Mutating a nanobody against a bacterial nucleotidyltransferase domain-containing protein

The target was a bacterial nucleotidyltransferase domain-containing protein: MKAQLVETLLDAIPACRAIYRFGSWGTDMQRPDSDIDLAVLPLQPLDPVYRWELAQTLASQAGRDVDLVDLLRASTVLRMQVVAHGERLYCADETETEQFEDVVFSSYARLNEERREILADVRHRGNIYGR

The starting nanobody, numbered sequentially along its chain, was: QVQLQESGGGLVQAGGSLRLSCAASGYTVSDIAHGWYRQAPGKEREFVAAISRDGETKYADSVKGRFTISRDNAKNTVYLQMNSLKPEDTAVYYCAAYDIFSGGKTYWGQGTQVTVSS

Here is the predicted structure of the unmutated complex.
Amino acid sequence: MKAQLVETLLDAIPACRAIYRFGSWGTDMQRPDSDIDLAVLPLQPLDPVYRWELAQTLASQAGRDVDLVDLLRASTVLRMQVVAHGERLYCADETETEQFEDVVFSSYARLNEERREILADVRHRGNIYGR
Amino acid sequence: QVQLQESGGGLVQAGGSLRLSCAASGYTVSDIAHGWYRQAPGKEREFVAAISRDGETKYADSVKGRFTISRDNAKNTVYLQMNSLKPEDTAVYYCAAYDIFSGGKTYWGQGTQVTVSS
């Protein structure tokens, strides 16, 4: 099943750079009703309607719901979830994909530092919190 | 040789209704997903509605409950029924077809003008 879904994605996404699985599907934590969570790194952002139709096609092939993420449109948090906790199913160029993943990791670390700064500001105004 | 031809645009008063047609040739409309987009002067093209190959529909929040996308397989035509029209709906409306089996190609019509007067 993974190989069939990857083939469909490669046919539908010209110059696709990487494909990931995330979530519980395809792991030993999978339940019979687990949705399929897939993410793609295309050369350029997918049209949202195109991505939606492609997800419907994959769902028809798999016989269950498919969530398809475009990593060029995804939030930093979602990118990190895919890269850190997902599995690469396809990679056109290992070096380029590793560079993408490094950027995701760096962006997430910066996001967490900004969150710490915001929480520190709230703690300085913590007299407000104790009001 | 996928071709899309929009029609049915025009001038309509606010609160009125209009039905756009997208006549398709070179393929069967039930085999490919379709969408309607619109572009007002000076604005980016925005999503309006879509219908999947299996008949599932999706709408932009701004048009939910007012617009309905549908298709007629016998006429090989996709429709956009627009009700309760507002001046903010004034735009050129484009039909799109999404062929996931030909390398992800999107086909566009030439557009049809819809003008909603106050």
């Amino acid at each position: 099943m993974k190989a069939q879904l990857v083939e469909t994605l490669l046919d539908a996404i010209p110059a696709c750079r990487a494909i990931y699985r995330f979530g519980s599907w395809g792991t030993d934590m999978q339940r019979p009703d687990s949705d399929i969570d897939l993410a793609v790194l295309p050369l350029q952002p997918l049209d949202p309607v195109y991505r939606w139709e492609l997800a419907q096609t994959l769902a028809s092939q798999a016989g269950r719901d498919v969530d398809l993420v475009d990593l060029l449109r995804a939030s930093t948090v979602l990118r990190m979830q895919v890269v850190a906790h997902g599995e690469r199913l396809y990679c056109a160029d290992e070096t380029e994909t590793e560079q993408f993943e490094d950027v995701v990791f760096s962006s997430y670390a910066r996001l967490n530092e900004e969150r710490r700064e915001i929480l520190a500001d709230v703690r300085h105004r913590g007299n407000i919190y104790g009001r | 040789q996928v071709q899309l031809q929009e029609s049915g645009g025009g001038l309509v008063q606010a609160g009125g209704s209009l039905r756009l047609s997208c006549a398709a040739s070179g393929y069967t409309v039930s085999d490919i997903a379709h969408g309607w987009y619109r572009q007002a002067p000076g604005k980016e093209r925005e999503f309006v509605a879509a219908i999947s190959r299996d008949g599932e529909t999706k709408y932009a929040d701004s048009v939910k409950g007012r617009f309905t996308i549908s298709r007629d397989n016998a006429k090989n035509t996709v429709y956009l029924q627009m009700n309760s029209l507002k001046p903010e709906d004034t735009a050129v409306y484009y039909c799109a077809a999404y062929d996931i089996f030909s390398g992800g190609k999107t086909y566009w019509g030439q557009g049809t003008q819809v003008t909603v007067s106050s």

Structures and outcomes alike were computed, so every verdict came from a prediction and none from an assay.

Round 1 put F101D/G103S into CDR3 of the starting design, our first template, meaning the best design so far. It had no reliable placement on the target, so what its Phe101 and Gly103 touched was unknown. Due to these mutations, the predicted interaction was undermined, and they were dropped. The variant could not be placed reliably either, leaving no contacts to explain the loss.

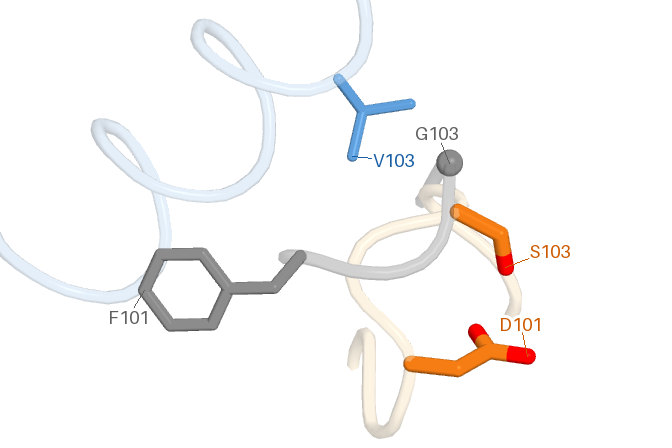
F101D/G103S near target Val103, with the old binder laid onto the new pose; old side chains are gray, new ones orange and target residues blue. These views use one predicted model apiece and draw its polar contacts as dashes; the text goes by what most predictions agree on, which may be fewer bonds.

Round 2 tried K105S, also in CDR3, where the partners of the lysine were likewise unknown. On this target it was a probable improvement, and it entered the template. The nanobody now settled into a defined position, although its Ser105 made no lasting contact. Perhaps the long, charged lysine had hindered docking, but the contacts gave no direct explanation.

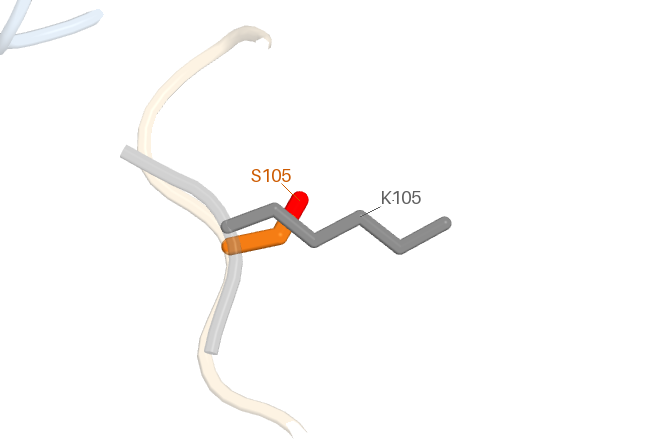
K105S, with no target residue close enough to be drawn.

Round 3 combined E56D/Y98I/I100V/T106I. In CDR2, Glu56 had rested against target Trp52 and Gln56. In CDR3, Tyr98 had covered target Asp47, Val49 and Tyr50, Ile100 had met target Tyr50, Glu53, Leu54 and Thr57, and Thr106 had no regular partner. Introduced into the binder, the set improved predicted affinity and was carried forward.

Asp56 stayed against target Trp52 and hydrogen-bonded to Gln56. Ile98 and Val100 kept most of their positions' contacts, giving up target Asp47 and Thr57, respectively. Other binder residues filled in, with Ile106 reaching target Asp47 and Tyr50, and Phe101 meeting target Thr57. Three aliphatic side chains around the ring of target Tyr50 plausibly made a better hydrophobic fit, though no single mutation could take the credit.

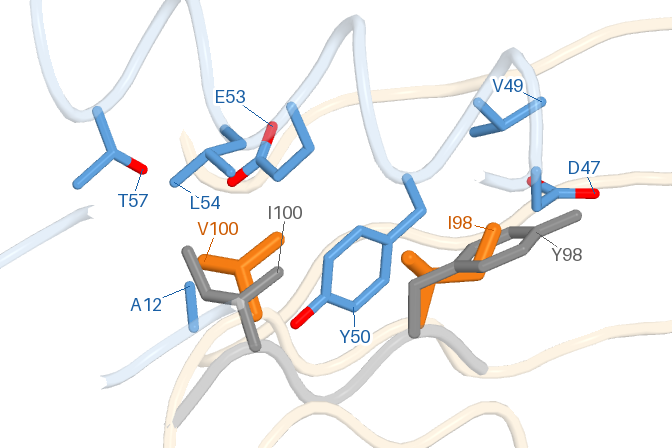
Y98I/I100V with target Asp47, Val49, Tyr50, Glu53, Leu54 and Thr57.

Round 4 made D56N, at the aspartate that lay against target Trp52 and hydrogen-bonded to Gln56. Placed in the template, it seemed inconsequential for predicted binding, and the aspartate stayed. Asparagine made both of the same contacts, suggesting that shape and hydrogen bonding mattered more here than charge.

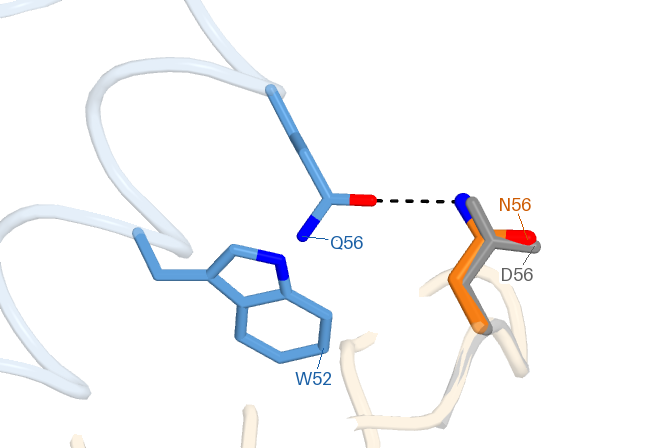
D56N with target Trp52 and Gln56.

Round 5 tested S105V, where the serine now just grazed target Tyr50. Compared with the template, the predicted outcome was a large loss, and serine was retained. The variant no longer had a dependable docking position. Since serine had also beaten lysine, this spot may have needed something small and polar, or the branched valine may have disturbed the loop's shape.

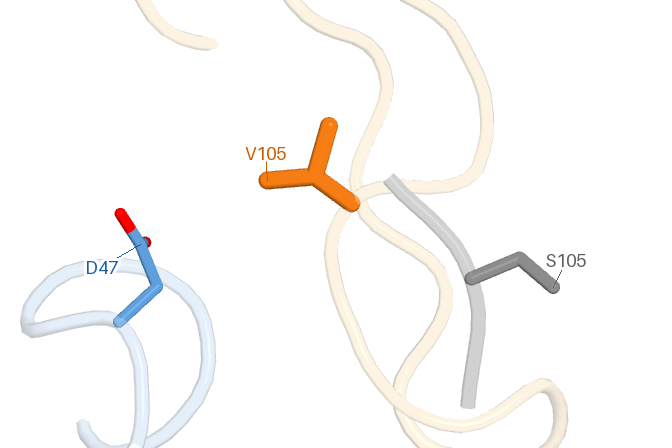
S105V near target Asp47, with the variant laid onto the earlier design's pose.

Round 6 paired K58L/S102N. Lys58 in CDR2 had leaned on target Trp52, with its positive charge near that of target Arg51, while Ser102 in CDR3 had only brushed target Asp11. The prediction classed this mutant as affinity-enhancing, and it became the template. Leu58 kept the tryptophan contact without the charge, and Asn102 formed a backbone hydrogen bond with target Asp11. Relief of repulsion, the new bond, or both could have accounted for the gain.

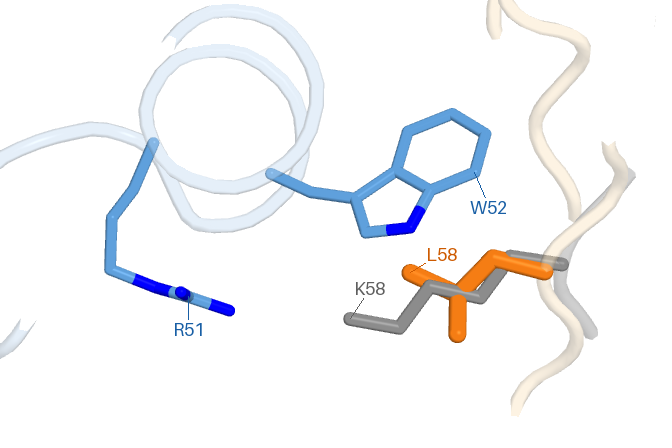
K58L with target Arg51 and Trp52.

Round 7 brought S52K/T57V/L58F/I106L. The binder's Ser52 and Leu58 had sat against target Trp52, which its Thr57 touched lightly, and its Ile106 had contacted target Asp47 and Tyr50. Owing to these mutations, the modelled interaction was severely weakened, and none was kept.

The nanobody moved to another surface. Its Lys52 met target Val83 and Ala84 and formed a salt bridge with Glu101, but lay near the like charge of target Arg88. Its Phe58 met target Glu101, Asp102 and Phe105, its Leu106 met target Tyr108, Ala109 and Asn112, and its Val57 had no stable partner. Larger side chains around target Trp52 may have spoiled the original fit, and the contacts found elsewhere did not compensate.

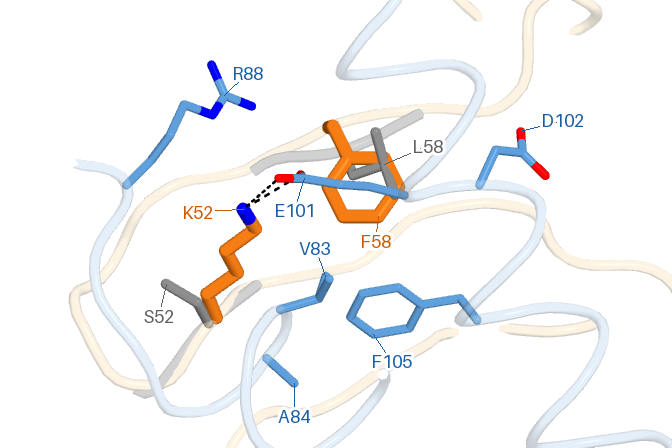
S52K/L58F with target Val83, Ala84, Arg88, Glu101, Asp102 and Phe105, the old binder laid onto the new pose.

Round 8 tried D99S/G103S in CDR3. Asp99 had skimmed target Tyr50, and Gly103 had shared a backbone-to-backbone hydrogen bond with target Asp11. Against the target, the pair was a probable wash, so the template stood. Both serines preserved those contacts, while binder Val100 gained target Thr57 and binder Ile106 lost target Tyr50. A bond between backbones needs no particular side chain, which may explain why serine could stand in for glycine.

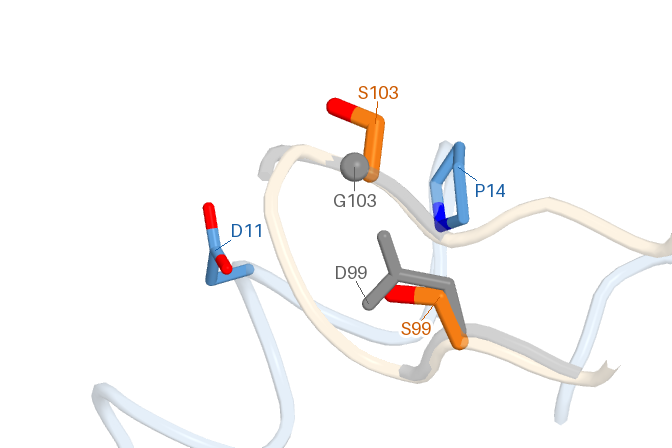
D99S/G103S with target Asp11 and Pro14.

Round 9 made R53K in CDR2, where the arginine formed a salt bridge with target Glu53. With lysine introduced, the computed affinity was conserved, and the template kept arginine. Lys53 made only glancing contact with the glutamate, so that particular bridge appeared dispensable, at least while a positive charge remained nearby.

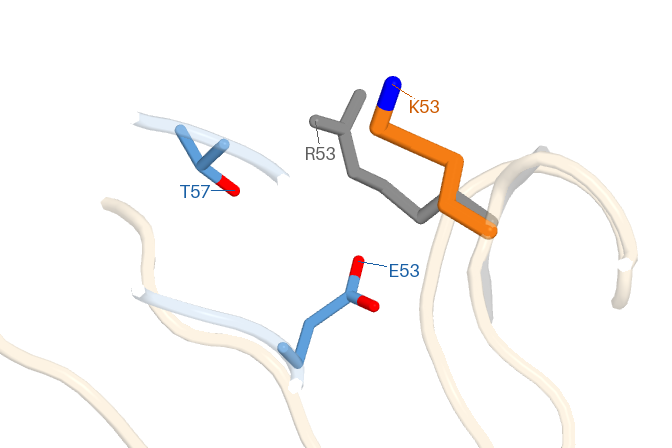
R53K with target Glu53 and Thr57.

Round 10 restored a starting residue with V100I, where the valine nestled against target Tyr50, Glu53 and Leu54. The reversal seemed to matter little for predicted binding and was not adopted. Ile100 held those contacts and added target Thr57, but binder Phe101 lost that same threonine, so the two changes may have cancelled.

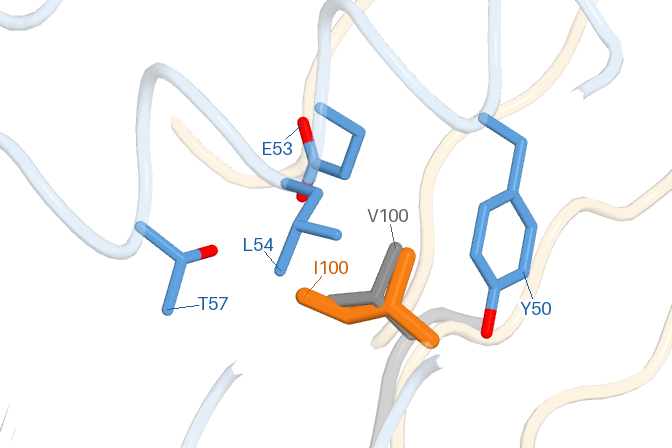
V100I with target Tyr50, Glu53, Leu54 and Thr57.

Round 11 combined S52F/T57M/L58F/I98W. The binder's Ser52, Leu58 and, more faintly, Thr57 had touched target Trp52, while its Ile98 lay on target Val49 and Tyr50. Relative to the template, the computed binding outcome was a heavy loss, and the set was discarded. No trustworthy arrangement of the complex emerged. Every mutation added bulk, so crowding against the target helix was a reasonable guess, though no one culprit could be identified.

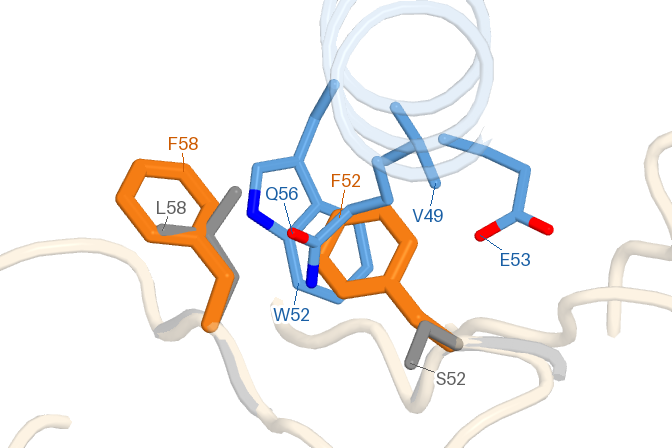
S52F/L58F with target Val49, Trp52, Glu53 and Gln56, the variant laid onto the earlier design's pose.

Round 12 tested L58V/G103N, changing the leucine beside target Trp52 and the glycine bonded to the backbone of target Asp11. This mutant was classed as strongly affinity-reducing in the prediction and was set aside. Val58 still met the tryptophan, but Asn103 lost the hydrogen bond and only brushed target Asp11 and Pro14. Asparagine may have shifted a loop that had tolerated serine, although the shorter valine could also have contributed.

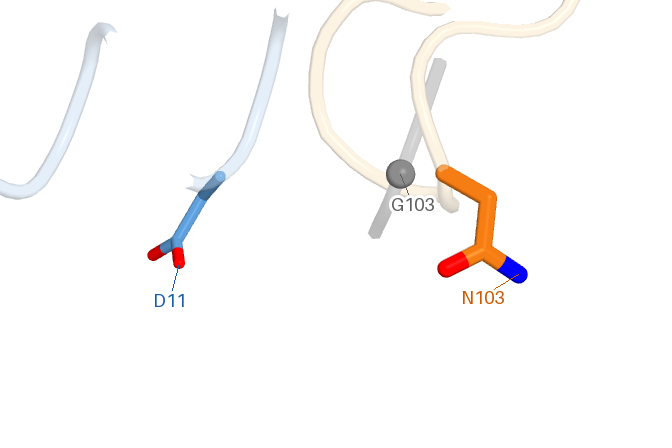
G103N with target Asp11.

Round 13 reversed a charge with D99R, at an aspartate in marginal contact with target Tyr50. Due to this mutation, the predicted interaction was reinforced, and Arg99 joined the template. The arginine itself still hardly reached the tyrosine. Elsewhere, binder Gly103 gained a new backbone hydrogen bond with its existing partner, target Asp11, and binder Phe101 left target Thr57. The benefit may have come from loop shape or from longer-range attraction to an acidic surface. Merely removing the charge, as part of round 8, had brought no gain.

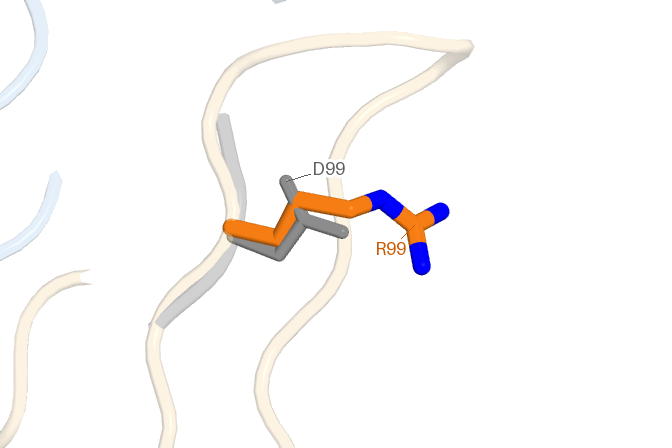
D99R, with no target residue near enough to be shown.

Round 14 brought A50I/I51H/R53Y/S105Y. In CDR2, Ala50 had fitted against target Val49 and Trp52, Ile51 had grazed that tryptophan, and Arg53 had bridged to target Glu53 and hydrogen-bonded to target Thr57. Binder Ser105 had lightly touched target Tyr50. On the target, the set was a probable impairment, and a large one, so the template was unchanged.

Ile50 kept both partners, but His51 had no persistent contact, Tyr53 lost the arginine's polar bonds, and Tyr105 remained peripheral. Binder Ile98 also lost target Val49. New contacts from binder Asp54 to target Ser60 and from binder Val100 to target Thr57 did not make up the difference. The lost positive charge and the added bulk were both plausible causes.

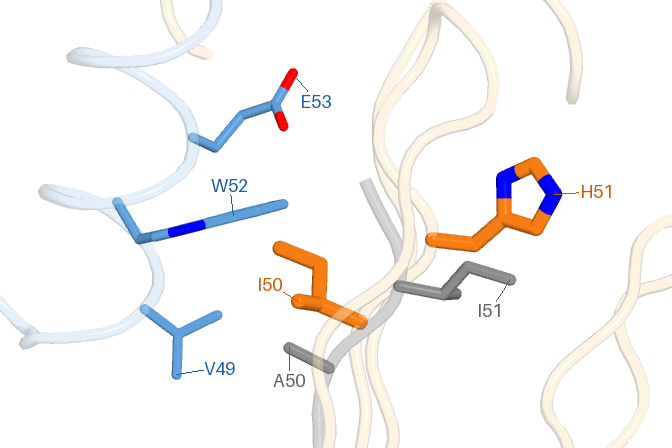
A50I/I51H with target Val49, Trp52 and Glu53.

Round 15 paired A50R/I106V, replacing the alanine against target Val49 and Trp52 and the isoleucine against target Asp47 and Tyr50. Introduced together, they badly compromised predicted affinity and were dropped. The nanobody could not be placed with any certainty. A long, charged arginine probably fitted poorly in the alanine's hydrophobic niche, though shortening residue 106 may have cost something too.

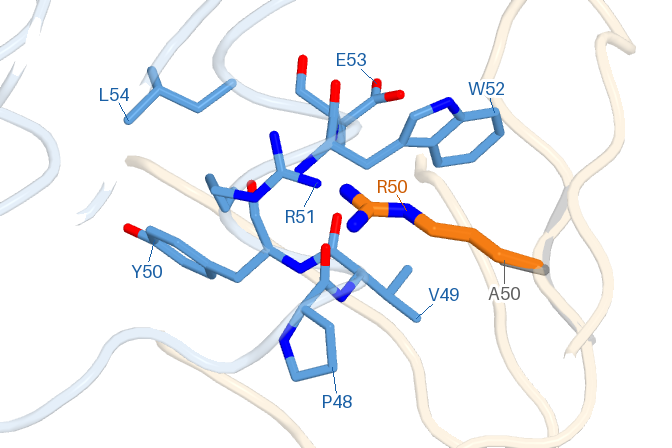
A50R with target residues Pro48 through Leu54, the variant laid onto the earlier design's pose.

Round 16 made I106N alone, again at the residue lying on target Asp47 and Tyr50. Placed in the template, it seemed highly unfavorable to predicted binding, and isoleucine stayed. There was no reliable complex to inspect. Because asparagine is roughly similar in size but polar, the result suggested a need for nonpolar surface beside the target's tyrosine.

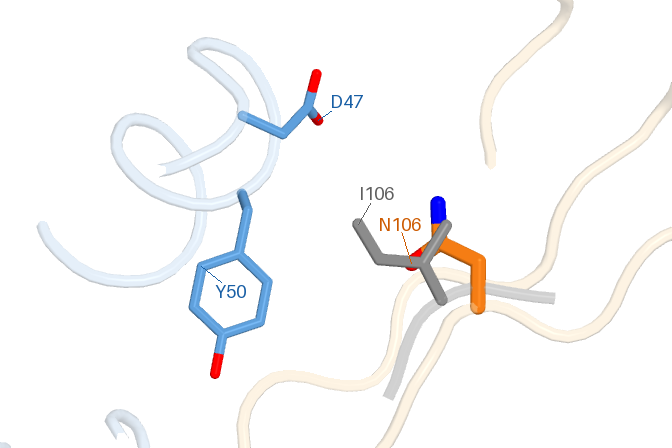
I106N with target Asp47 and Tyr50.

Round 17 tried D54S in CDR2, where the aspartate had no consistent target partner. With the template as the comparison, the predicted outcome was a wash, and the mutation was not kept. Ser54 just reached target Gln56, as might be expected of a tolerant position on the rim.

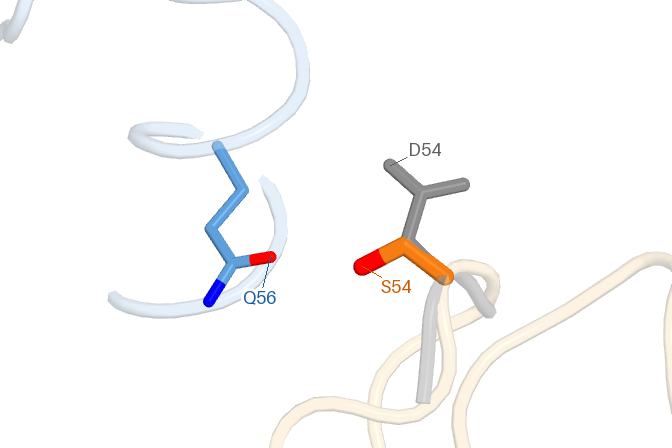
D54S with target Gln56.

The best design was therefore the one from round 13, carrying E56D/K58L/Y98I/D99R/I100V/S102N/K105S/T106I. It was predicted to bind far better than the start, with a confidently modelled interface.

Its sequence was: QVQLQESGGGLVQAGGSLRLSCAASGYTVSDIAHGWYRQAPGKEREFVAAISRDGDTLYADSVKGRFTISRDNAKNTVYLQMNSLKPEDTAVYYCAAIRVFNGGSIYWGQGTQVTVSS

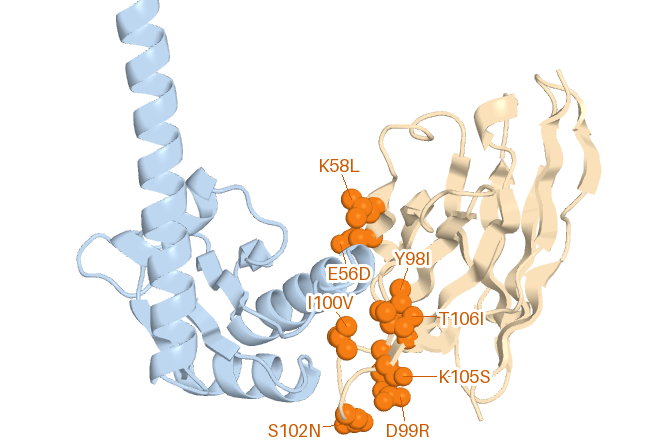
The whole final complex, with the target pale blue, the binder pale orange and the side chains that differ from the start as orange spheres.

So what did this target want? The predictions favored a close, largely nonpolar fit around its helical Val49, Tyr50 and Trp52. Aliphatic side chains at binder positions 98, 100 and 106 surrounded the tyrosine, with valine or isoleucine serving at 100 and the clearest single case made for Ile106. The tryptophan was met by the binder's small Ala50 and Ser52, by aspartate or asparagine at 56, and by an uncharged Leu58. Framework Tyr37 and Phe47, never varied, covered target Val49, and Tyr37 also hydrogen-bonded to target Asp47.

Around that core, the predictions favored a positive residue at binder position 53 facing target Glu53, arginine at 99, serine at 105, and backbone hydrogen bonds linking binder Asn102 and Gly103 to target Asp11. They disfavored polar asparagine at 106 and valine or lysine at 105. With less certainty, because those mutations came in groups, they also argued against asparagine at 103, a positive charge at 58 beside target Arg51, and bulky side chains at binder positions 50, 52 and 58 crowding the target's tryptophan.